User: How does this antibody Fv sit on its target, a bacterial protein annotated as a transporter?

Target: MDTNKQPANRPALEGITLEMMVTQLSERIGWEAMGAAVPIRCFAHDPSIKSSLKFLRRTPWARAKVEELYLRVK

Starting design: VH: EVQLVQSGAEVKKPGSSVKVSCKASGGTFSKSEISWVRQAPGQGLEWMGVIDNDGGTADYAQKFQGRVTITADESTSTAYMELSSLRSEDTAVYYCARELYTDDYYKEKYWGQGTLVTVSS VL: NFMLTQPHSVSESPGKTVTISCTRSSGGIRRYNVQWYQQRPGSAPTTVIYHATDRQSGVPDRFSGSIDSSSNSASLTISGLKTEDEADYYCQSEDGDIETFVFGGGTKLTVL

Computed backbone of the complex, before any changes:
Amino acid sequence: MDTNKQPANRPALEGITLEMMVTQLSERIGWEAMGAAVPIRCFAHDPSIKSSLKFLRRTPWARAKVEELYLRVK
Amino acid sequence: EVQLVQSGAEVKKPGSSVKVSCKASGGTFSKSEISWVRQAPGQGLEWMGVIDNDGGTADYAQKFQGRVTITADESTSTAYMELSSLRSEDTAVYYCARELYTDDYYKEKYWGQGTLVTVSS
Amino acid sequence: NFMLTQPHSVSESPGKTVTISCTRSSGGIRRYNVQWYQQRPGSAPTTVIYHATDRQSGVPDRFSGSIDSSSNSASLTISGLKTEDEADYYCQSEDGDIETFVFGGGTKLTVL
């Protein structure tokens, strides 16, 4: 029934990759604000697009939080 | 069509090192991670570490930190695991396992055939 | 770190259904990936399930994976049991914060 894939059917995110979300967030609000909103290590310790994607691919709860943040700040 | 072929069995003395290779075929090598997992005789599976083949960053299980080194060579699509200061309890079959990924998800995982390493005095 | 607990062994007759549980000691089972591996005697493991419910290519649809958040567990269900299903089954999960991977202790499935 439940998977580690995001079960959220979010049409507003259709065609938007994790890389796009993290890239746009880091450009718009910066890594510090991202870490304040979603307190995960990869946003606080040597943040990068690559390290963030690596973590988010593996961590469904964090991915969901990043998606929520992305939709809030668009 | 993803395939992992490991180097052959080895017999080692205590205190020495062993380096096991894992040649990957199929898919894009840099769009995958390779984990190393060992299994002592009659025991379960034990994770040792992983390397991300995009840039070669490795992470290790705490138990093996300082004794294991995992590397990858993109030009030959081959990952390596070297375990140093061998002891008899390191006698095991060592497996590599490859997890493919896309931008959004880690996907299917494939296993090598295993490499028996015997450490005997 | 966390632990994954599996029953030591399960058995069932050909044609029947068996479920193998995998209980996570800390952190929500739903929050992280879960994989299931099959290992026949003398052979390397093969992947049966990834992402808790997705079958690896070539795996029959009588194998299925599921999550139960209330018991903080994952399950592998094998219906229509065949004698070739006799193997050890391992669950595996991870903690992405520290890049660690943990295997359950394994479950020996006997098909009688």

Model: The structures here are computed, so every effect on binding is a prediction rather than a measurement. Binder residues carry HC or LC for heavy or light chain, the rest are the target's, and numbering is sequential along each chain.

The Fv centres on a positively charged helical stretch. Target Arg58 forms salt bridges with HC Glu33, HC Glu99 and LC Glu94, while Lys54 pairs with HC Asp59. CDR-H3 runs past target Arg57 to Leu18 and Arg63, and the light chain rests against Phe55, Thr59 and Trp61.

User: Would the HC Asp104→Thr + LC Glu99→Tyr variant be preferred over the start for engaging the target?

Model: Yes, it is predicted to bind better. HC Thr104 stays against target Arg63 but gives up the aspartate's salt bridge to it and hydrogen bond to the Leu18 backbone. In CDR-L3, where glutamate only grazes Lys54, LC Tyr99 lies against it and hydrogen-bonds to Arg58. Either swap could be responsible, and both carry forward in the best design so far, on which each step builds.

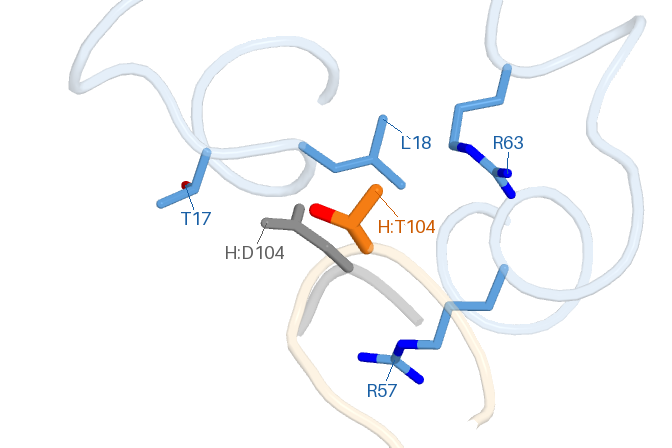
HC Asp104→Thr near target Leu18, Arg57 and Arg63, with the old side chain gray, the new one orange and target residues blue. Throughout, dashed lines are the polar contacts of just the one model drawn; the description keeps to bonds found in a majority of the models.

User: What would you expect from HC Asp59→Leu + LC Phe101→Gln?

Model: Expect weaker binding, likely. Leucine cannot keep the CDR-H2 salt bridge to target Lys54, and glutamine loses most of the ring's contact with Arg58. Either loss could matter, and the pair is dropped.

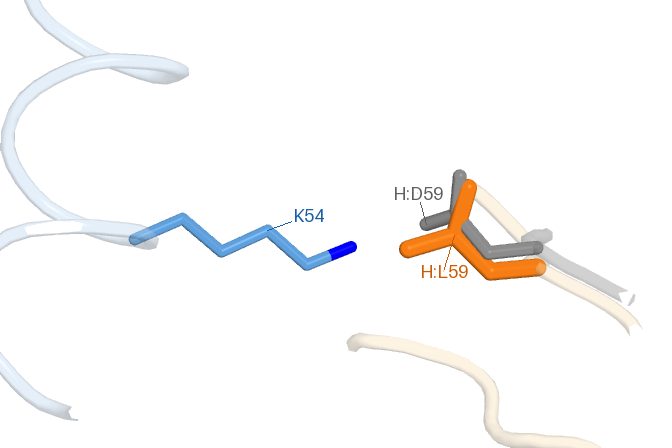
HC Asp59→Leu beside target Lys54.

User: Does HC Thr104→Phe reduce affinity?

Model: No, predicted affinity seems steady. The backbone hydrogen bond to target Arg63 remains, while packing moves from Arg63 to Gln6, Pro7, Thr17 and Leu18. The binder also shifts and LC Tyr32 leaves Thr59, perhaps offsetting the new contacts. Threonine stays.

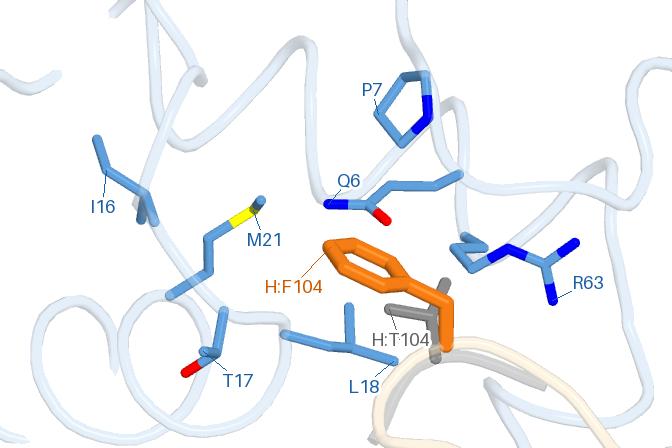
HC Thr104→Phe among target Gln6, Pro7, Thr17, Leu18 and Arg63.

User: Is the HC Asp103→Glu + HC Tyr105→Asp variant a stronger binder?

Model: No, it is modelled as weaker and is set aside. HC Asp103 hydrogen-bonds to the backbone of target Leu18 and Glu19, and through its own backbone to Arg57. The longer glutamate loses these bonds while remaining near the negative Glu19. HC Asp105 gains a salt bridge to Arg63, which the tyrosine only brushes, but that apparently cannot compensate.

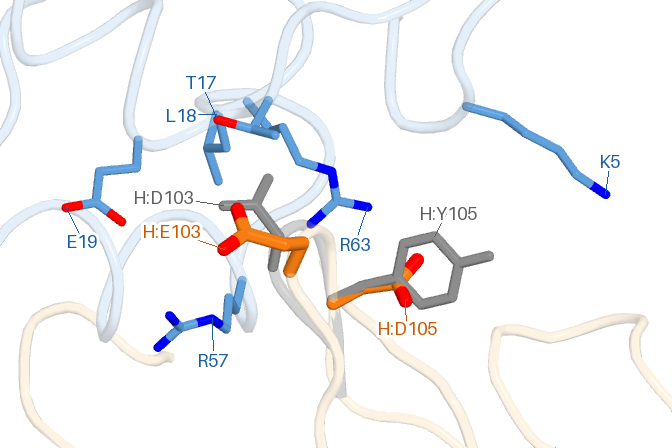
HC Asp103→Glu + HC Tyr105→Asp with target Leu18, Glu19, Arg57 and Arg63.

User: Classify the effect of HC Tyr106→Asn on binding as increased, decreased or unchanged.

Model: Unchanged, in the prediction. The ring's packing against target Arg57 and Arg58 gives way to a hydrogen bond with Arg57, which also gains salt bridges to HC Glu33 and HC Asp52. However, HC Thr102 loses its bond to Arg57 and HC Asp103 lets go of Leu18. The changes seem to cancel, and tyrosine remains.

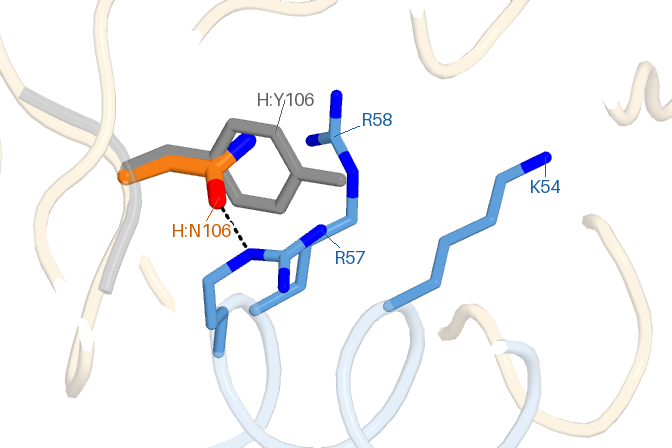
HC Tyr106→Asn beside target Lys54, Arg57 and Arg58.

User: Would LC Arg30→Lys be preferred over the best design so far?

Model: No; neither is predicted to bind better, so arginine stays. This CDR-L1 position is peripheral either way: arginine skims target Thr3 and Asn4, and lysine skims Trp61. The binder shifts, moving LC Tyr32 from Thr59 to Phe55 and adding light-chain contacts with Arg58 and Asn4, to no evident benefit.

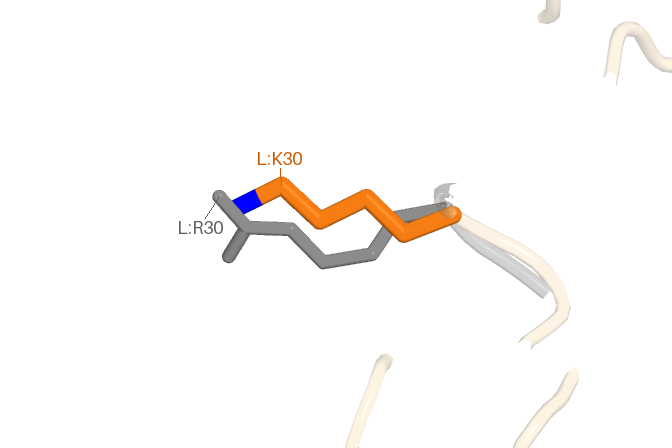
LC Arg30→Lys, with the old binder overlaid on the new pose and no target residue near enough to draw.

User: What would you expect if HC Tyr101→Arg were applied?

Model: Expect stronger binding, probably. Both side chains lie against target Arg57, but arginine brings a like charge close to it. HC Thr102 also loses its backbone bond to Arg57, and LC Tyr32 its contact with Thr59. The contacts do not explain the gain, but the swap carries forward.

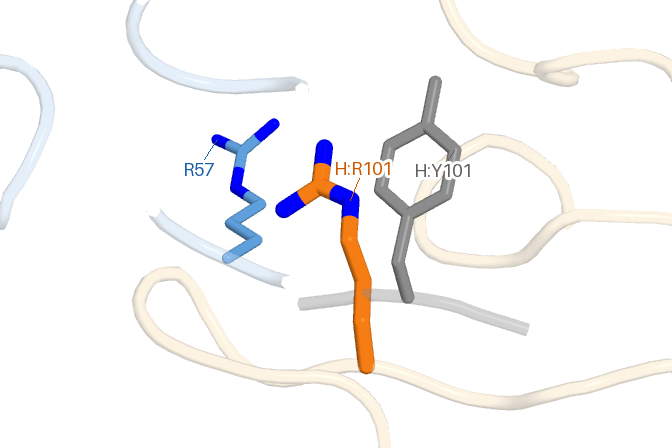
HC Tyr101→Arg next to target Arg57.

User: Does HC Asp59→Trp reduce affinity?

Model: Yes, computed affinity seems to decrease. Tryptophan rests against target Lys54 in place of a salt bridge. Although HC Glu33 and HC Asp52 now pair with that lysine, the result suggests that a small acidic partner suits this position better than a bulky ring. Aspartate is retained.

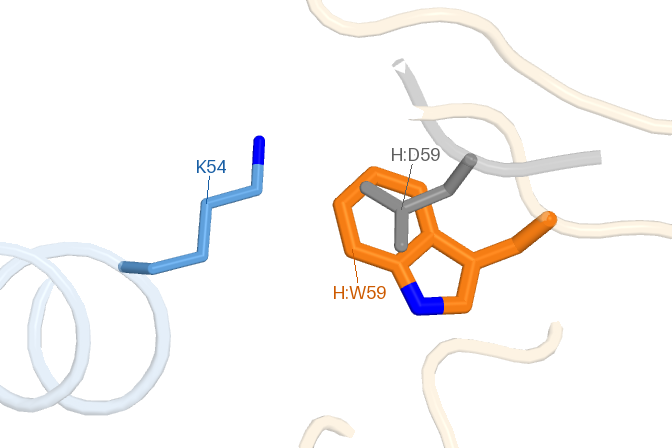
HC Asp59→Trp beside target Lys54.

User: Is the HC Thr104→Trp + LC Gly96→Ala variant a stronger binder?

Model: Yes, it is predicted to be stronger. HC Trp104 keeps threonine's contacts with target Arg63 and spreads its large ring across Gln6, Pro7, Thr17, Leu18, Met21 and Glu67. LC Ala96 puts a methyl group against Phe55, which glycine scarcely reaches, taking over that contact from LC Asp97. LC Arg31 also gains a backbone hydrogen bond to Trp61. Fuller packing at either site may account for the gain, and both swaps are kept.

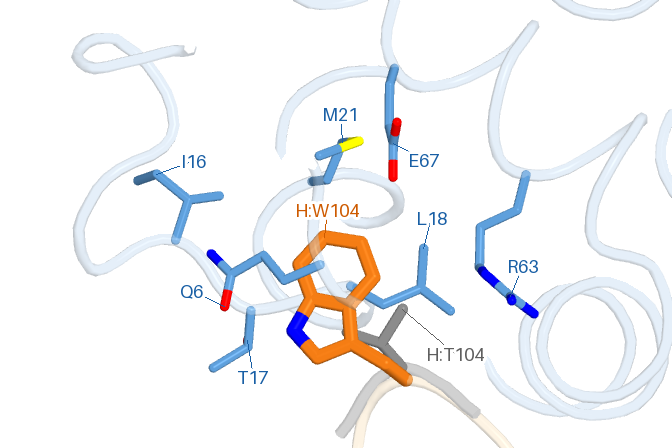
HC Thr104→Trp among target Gln6, Thr17, Leu18, Met21, Arg63 and Glu67.

User: How would you classify binding after HC Asp103→Lys + HC Tyr105→His?

Model: Decreased, by a large predicted margin. Lysine still touches target Thr17 but loses the aspartate's salt bridge to Arg57 and its hydrogen bonds to Leu18 and Arg57. Histidine gives up the packing that tyrosine now has with Asn4, Lys5 and Arg63, and other binder contacts with Lys50 and Asn4 also go. Charge reversal and a smaller ring may both contribute, and neither is kept.

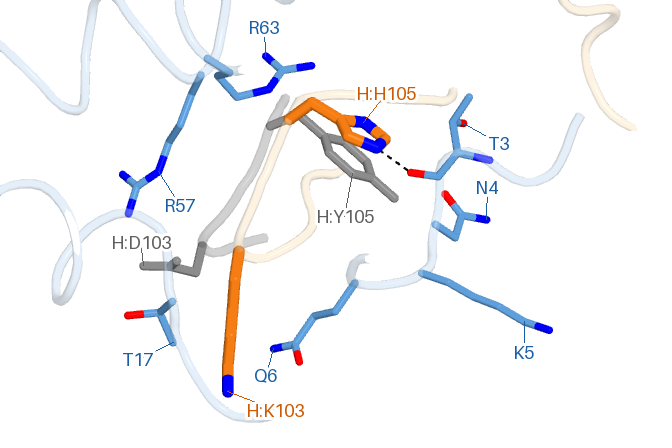
HC Asp103→Lys + HC Tyr105→His with target Asn4, Lys5, Thr17, Arg57 and Arg63.

User: Would LC Phe101→Trp be preferred over the best design so far?

Model: No, the phenylalanine version is predicted to bind better and stays. The bigger ring hardly meets target Arg58, and LC Tyr99 loses both its packing and its hydrogen bond there, although LC Ala96 gains contact. Tryptophan probably fits poorly among the residues surrounding that arginine.

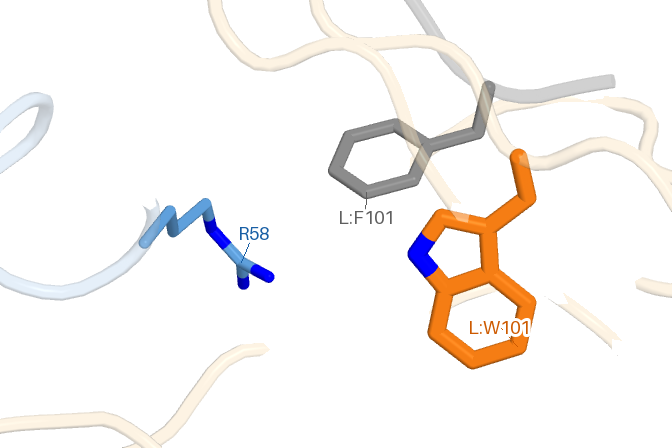
LC Phe101→Trp beside target Arg58.

User: What would you expect from LC Asn33→Ile?

Model: Expect weaker binding, likely. Asparagine hydrogen-bonds to the backbone of target Arg58, whereas nonpolar isoleucine can only lean on the residue. The bonds from LC Tyr99 to Arg58 and LC Arg31 to Trp61 also disappear. The amide appears to support a polar network, and it stays.

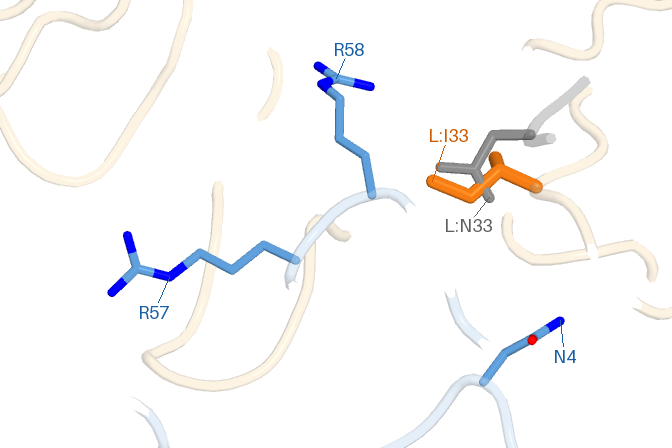
LC Asn33→Ile near target Asn4, Arg57 and Arg58.

User: Does LC Arg31→Tyr reduce affinity?

Model: No, modelled affinity seems steady. Tyrosine still lies against target Trp61, though without the backbone hydrogen bond, and LC Asp97 regains Phe55. Covering Trp61 may matter more here than charge. The swap is not adopted.

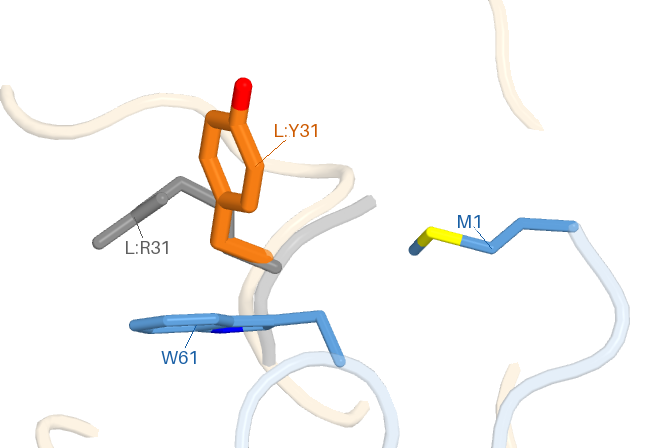
LC Arg31→Tyr with target Met1 and Trp61.

User: Is the LC Glu94→Tyr variant a stronger binder?

Model: Yes, stronger in the prediction. A salt bridge to target Arg58 is exchanged for ring packing and a hydrogen bond to its backbone. With HC Glu33 and HC Glu99 already balancing that charge, enclosing the arginine is plausibly worth more than another acid. This becomes the best design so far.

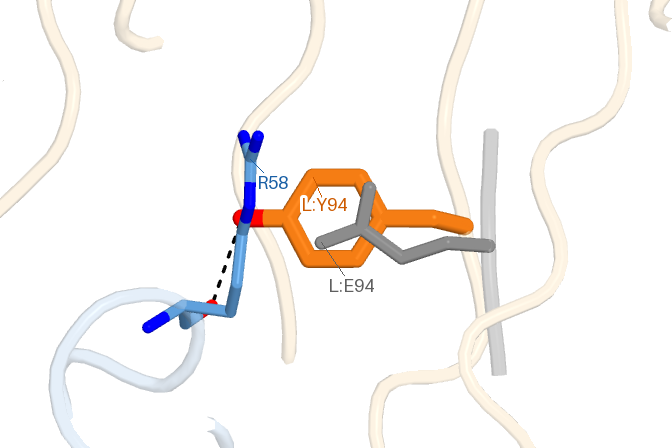
LC Glu94→Tyr beside target Arg58.

User: Classify the effect of LC Arg31→Gly + LC Phe101→Tyr on binding.

Model: Decreased, as computed. Glycine has no side chain to cover target Trp61. LC Tyr101 hydrogen-bonds to Arg58 instead of packing against it, while LC Tyr94 loses its bond and LC Tyr99 its packing there. A new salt bridge from LC Asp54 to Lys5 seems insufficient. This step cannot separate the swaps, and both are dropped.

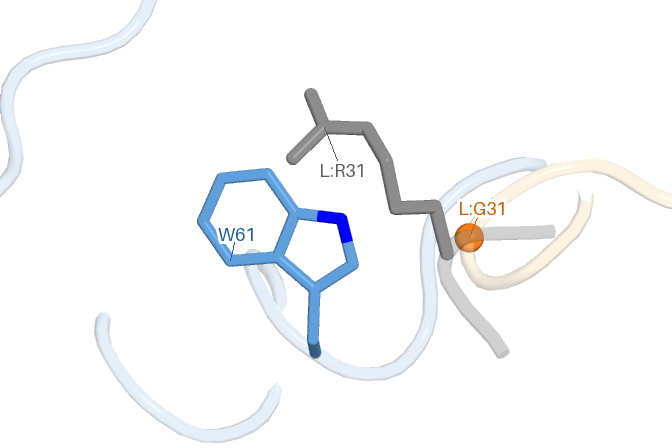
LC Arg31→Gly beside target Trp61.

User: Would HC Gly55→Leu + LC Tyr32→Arg be preferred for engaging the target?

Model: No, the best design so far is predicted to bind better and stands. Leucine gains packing against target Lys50, which glycine hardly reaches, but arginine abandons the tyrosine's contact with Thr59 and only grazes Asp2. That loss may outweigh the gain, though the leucine could carry its own cost.

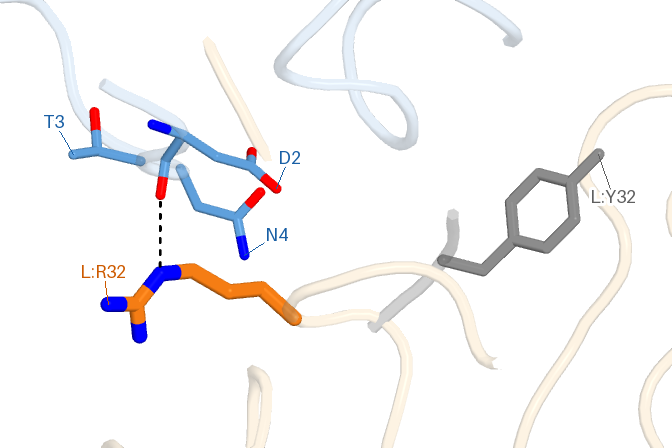
LC Tyr32→Arg near target Asp2, Thr3 and Asn4, with the old binder overlaid on the new pose.

User: What would you expect from LC Arg31→Tyr now that LC Tyr94 is present?

Model: Expect roughly unchanged binding. Either side chain rests against target Trp61, again suggesting that a ring can stand in for arginine's long chain. Arginine stays.

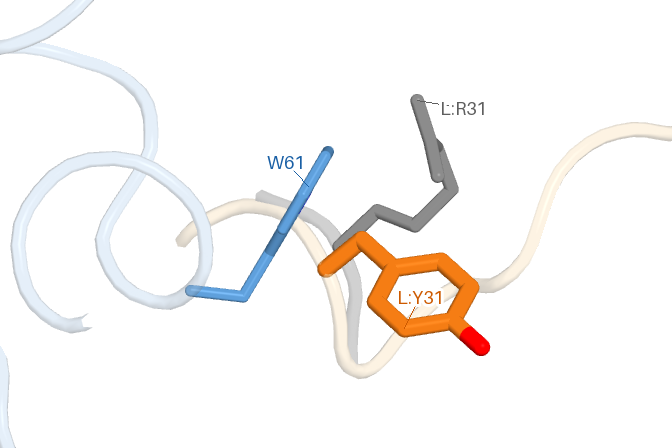
LC Arg31→Tyr beside target Trp61.

User: Which design is best overall, and what does this target want from a binder?

Model: The best carries HC Tyr101→Arg + HC Asp104→Trp + LC Glu94→Tyr + LC Gly96→Ala + LC Glu99→Tyr. It is predicted to bind far better than the start, with a confidently modelled interface.

Final design: VH: EVQLVQSGAEVKKPGSSVKVSCKASGGTFSKSEISWVRQAPGQGLEWMGVIDNDGGTADYAQKFQGRVTITADESTSTAYMELSSLRSEDTAVYYCARELRTDWYYKEKYWGQGTLVTVSS VL: NFMLTQPHSVSESPGKTVTISCTRSSGGIRRYNVQWYQQRPGSAPTTVIYHATDRQSGVPDRFSGSIDSSSNSASLTISGLKTEDEADYYCQSYDADIYTFVFGGGTKLTVL

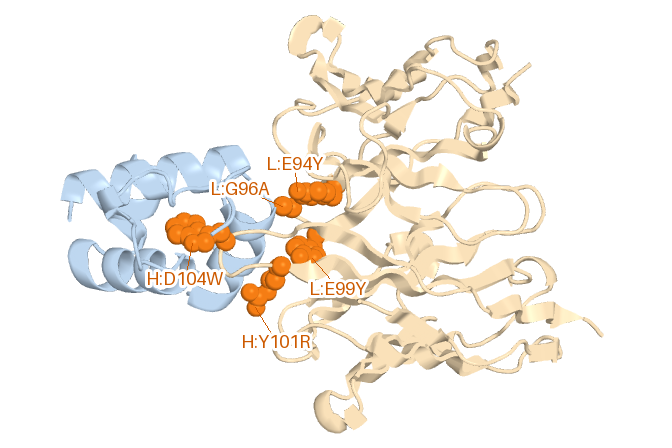
The whole final complex, with the target pale blue, the binder pale orange and side chains that differ from the start as orange spheres.

The predictions favor surrounding target Arg58 with both acids and rings: HC Glu33 and HC Glu99 pair with its charge, LC Tyr94, LC Tyr99 and LC Phe101 pack around it, and LC Asn33 supplies a polar neighbour. They also favor short acids, HC Asp59 facing Lys54 and HC Asp103 between Arg57 and the Leu18 backbone. HC Trp104 in the patch around Leu18 and Arg63 and LC Ala96 against Phe55 help as a pair, while HC Arg101 is preferred for reasons the contacts leave unclear. Against Trp61, LC Arg31 and LC Tyr31 serve about equally.

They argue against tryptophan in place of HC Asp59 or LC Phe101, and isoleucine in place of LC Asn33. With less certainty, since those swaps come in pairs, they also disfavor lengthening HC Asp103 or reversing its charge, replacing HC Tyr105 or LC Tyr32, and stripping LC Arg31 of its side chain.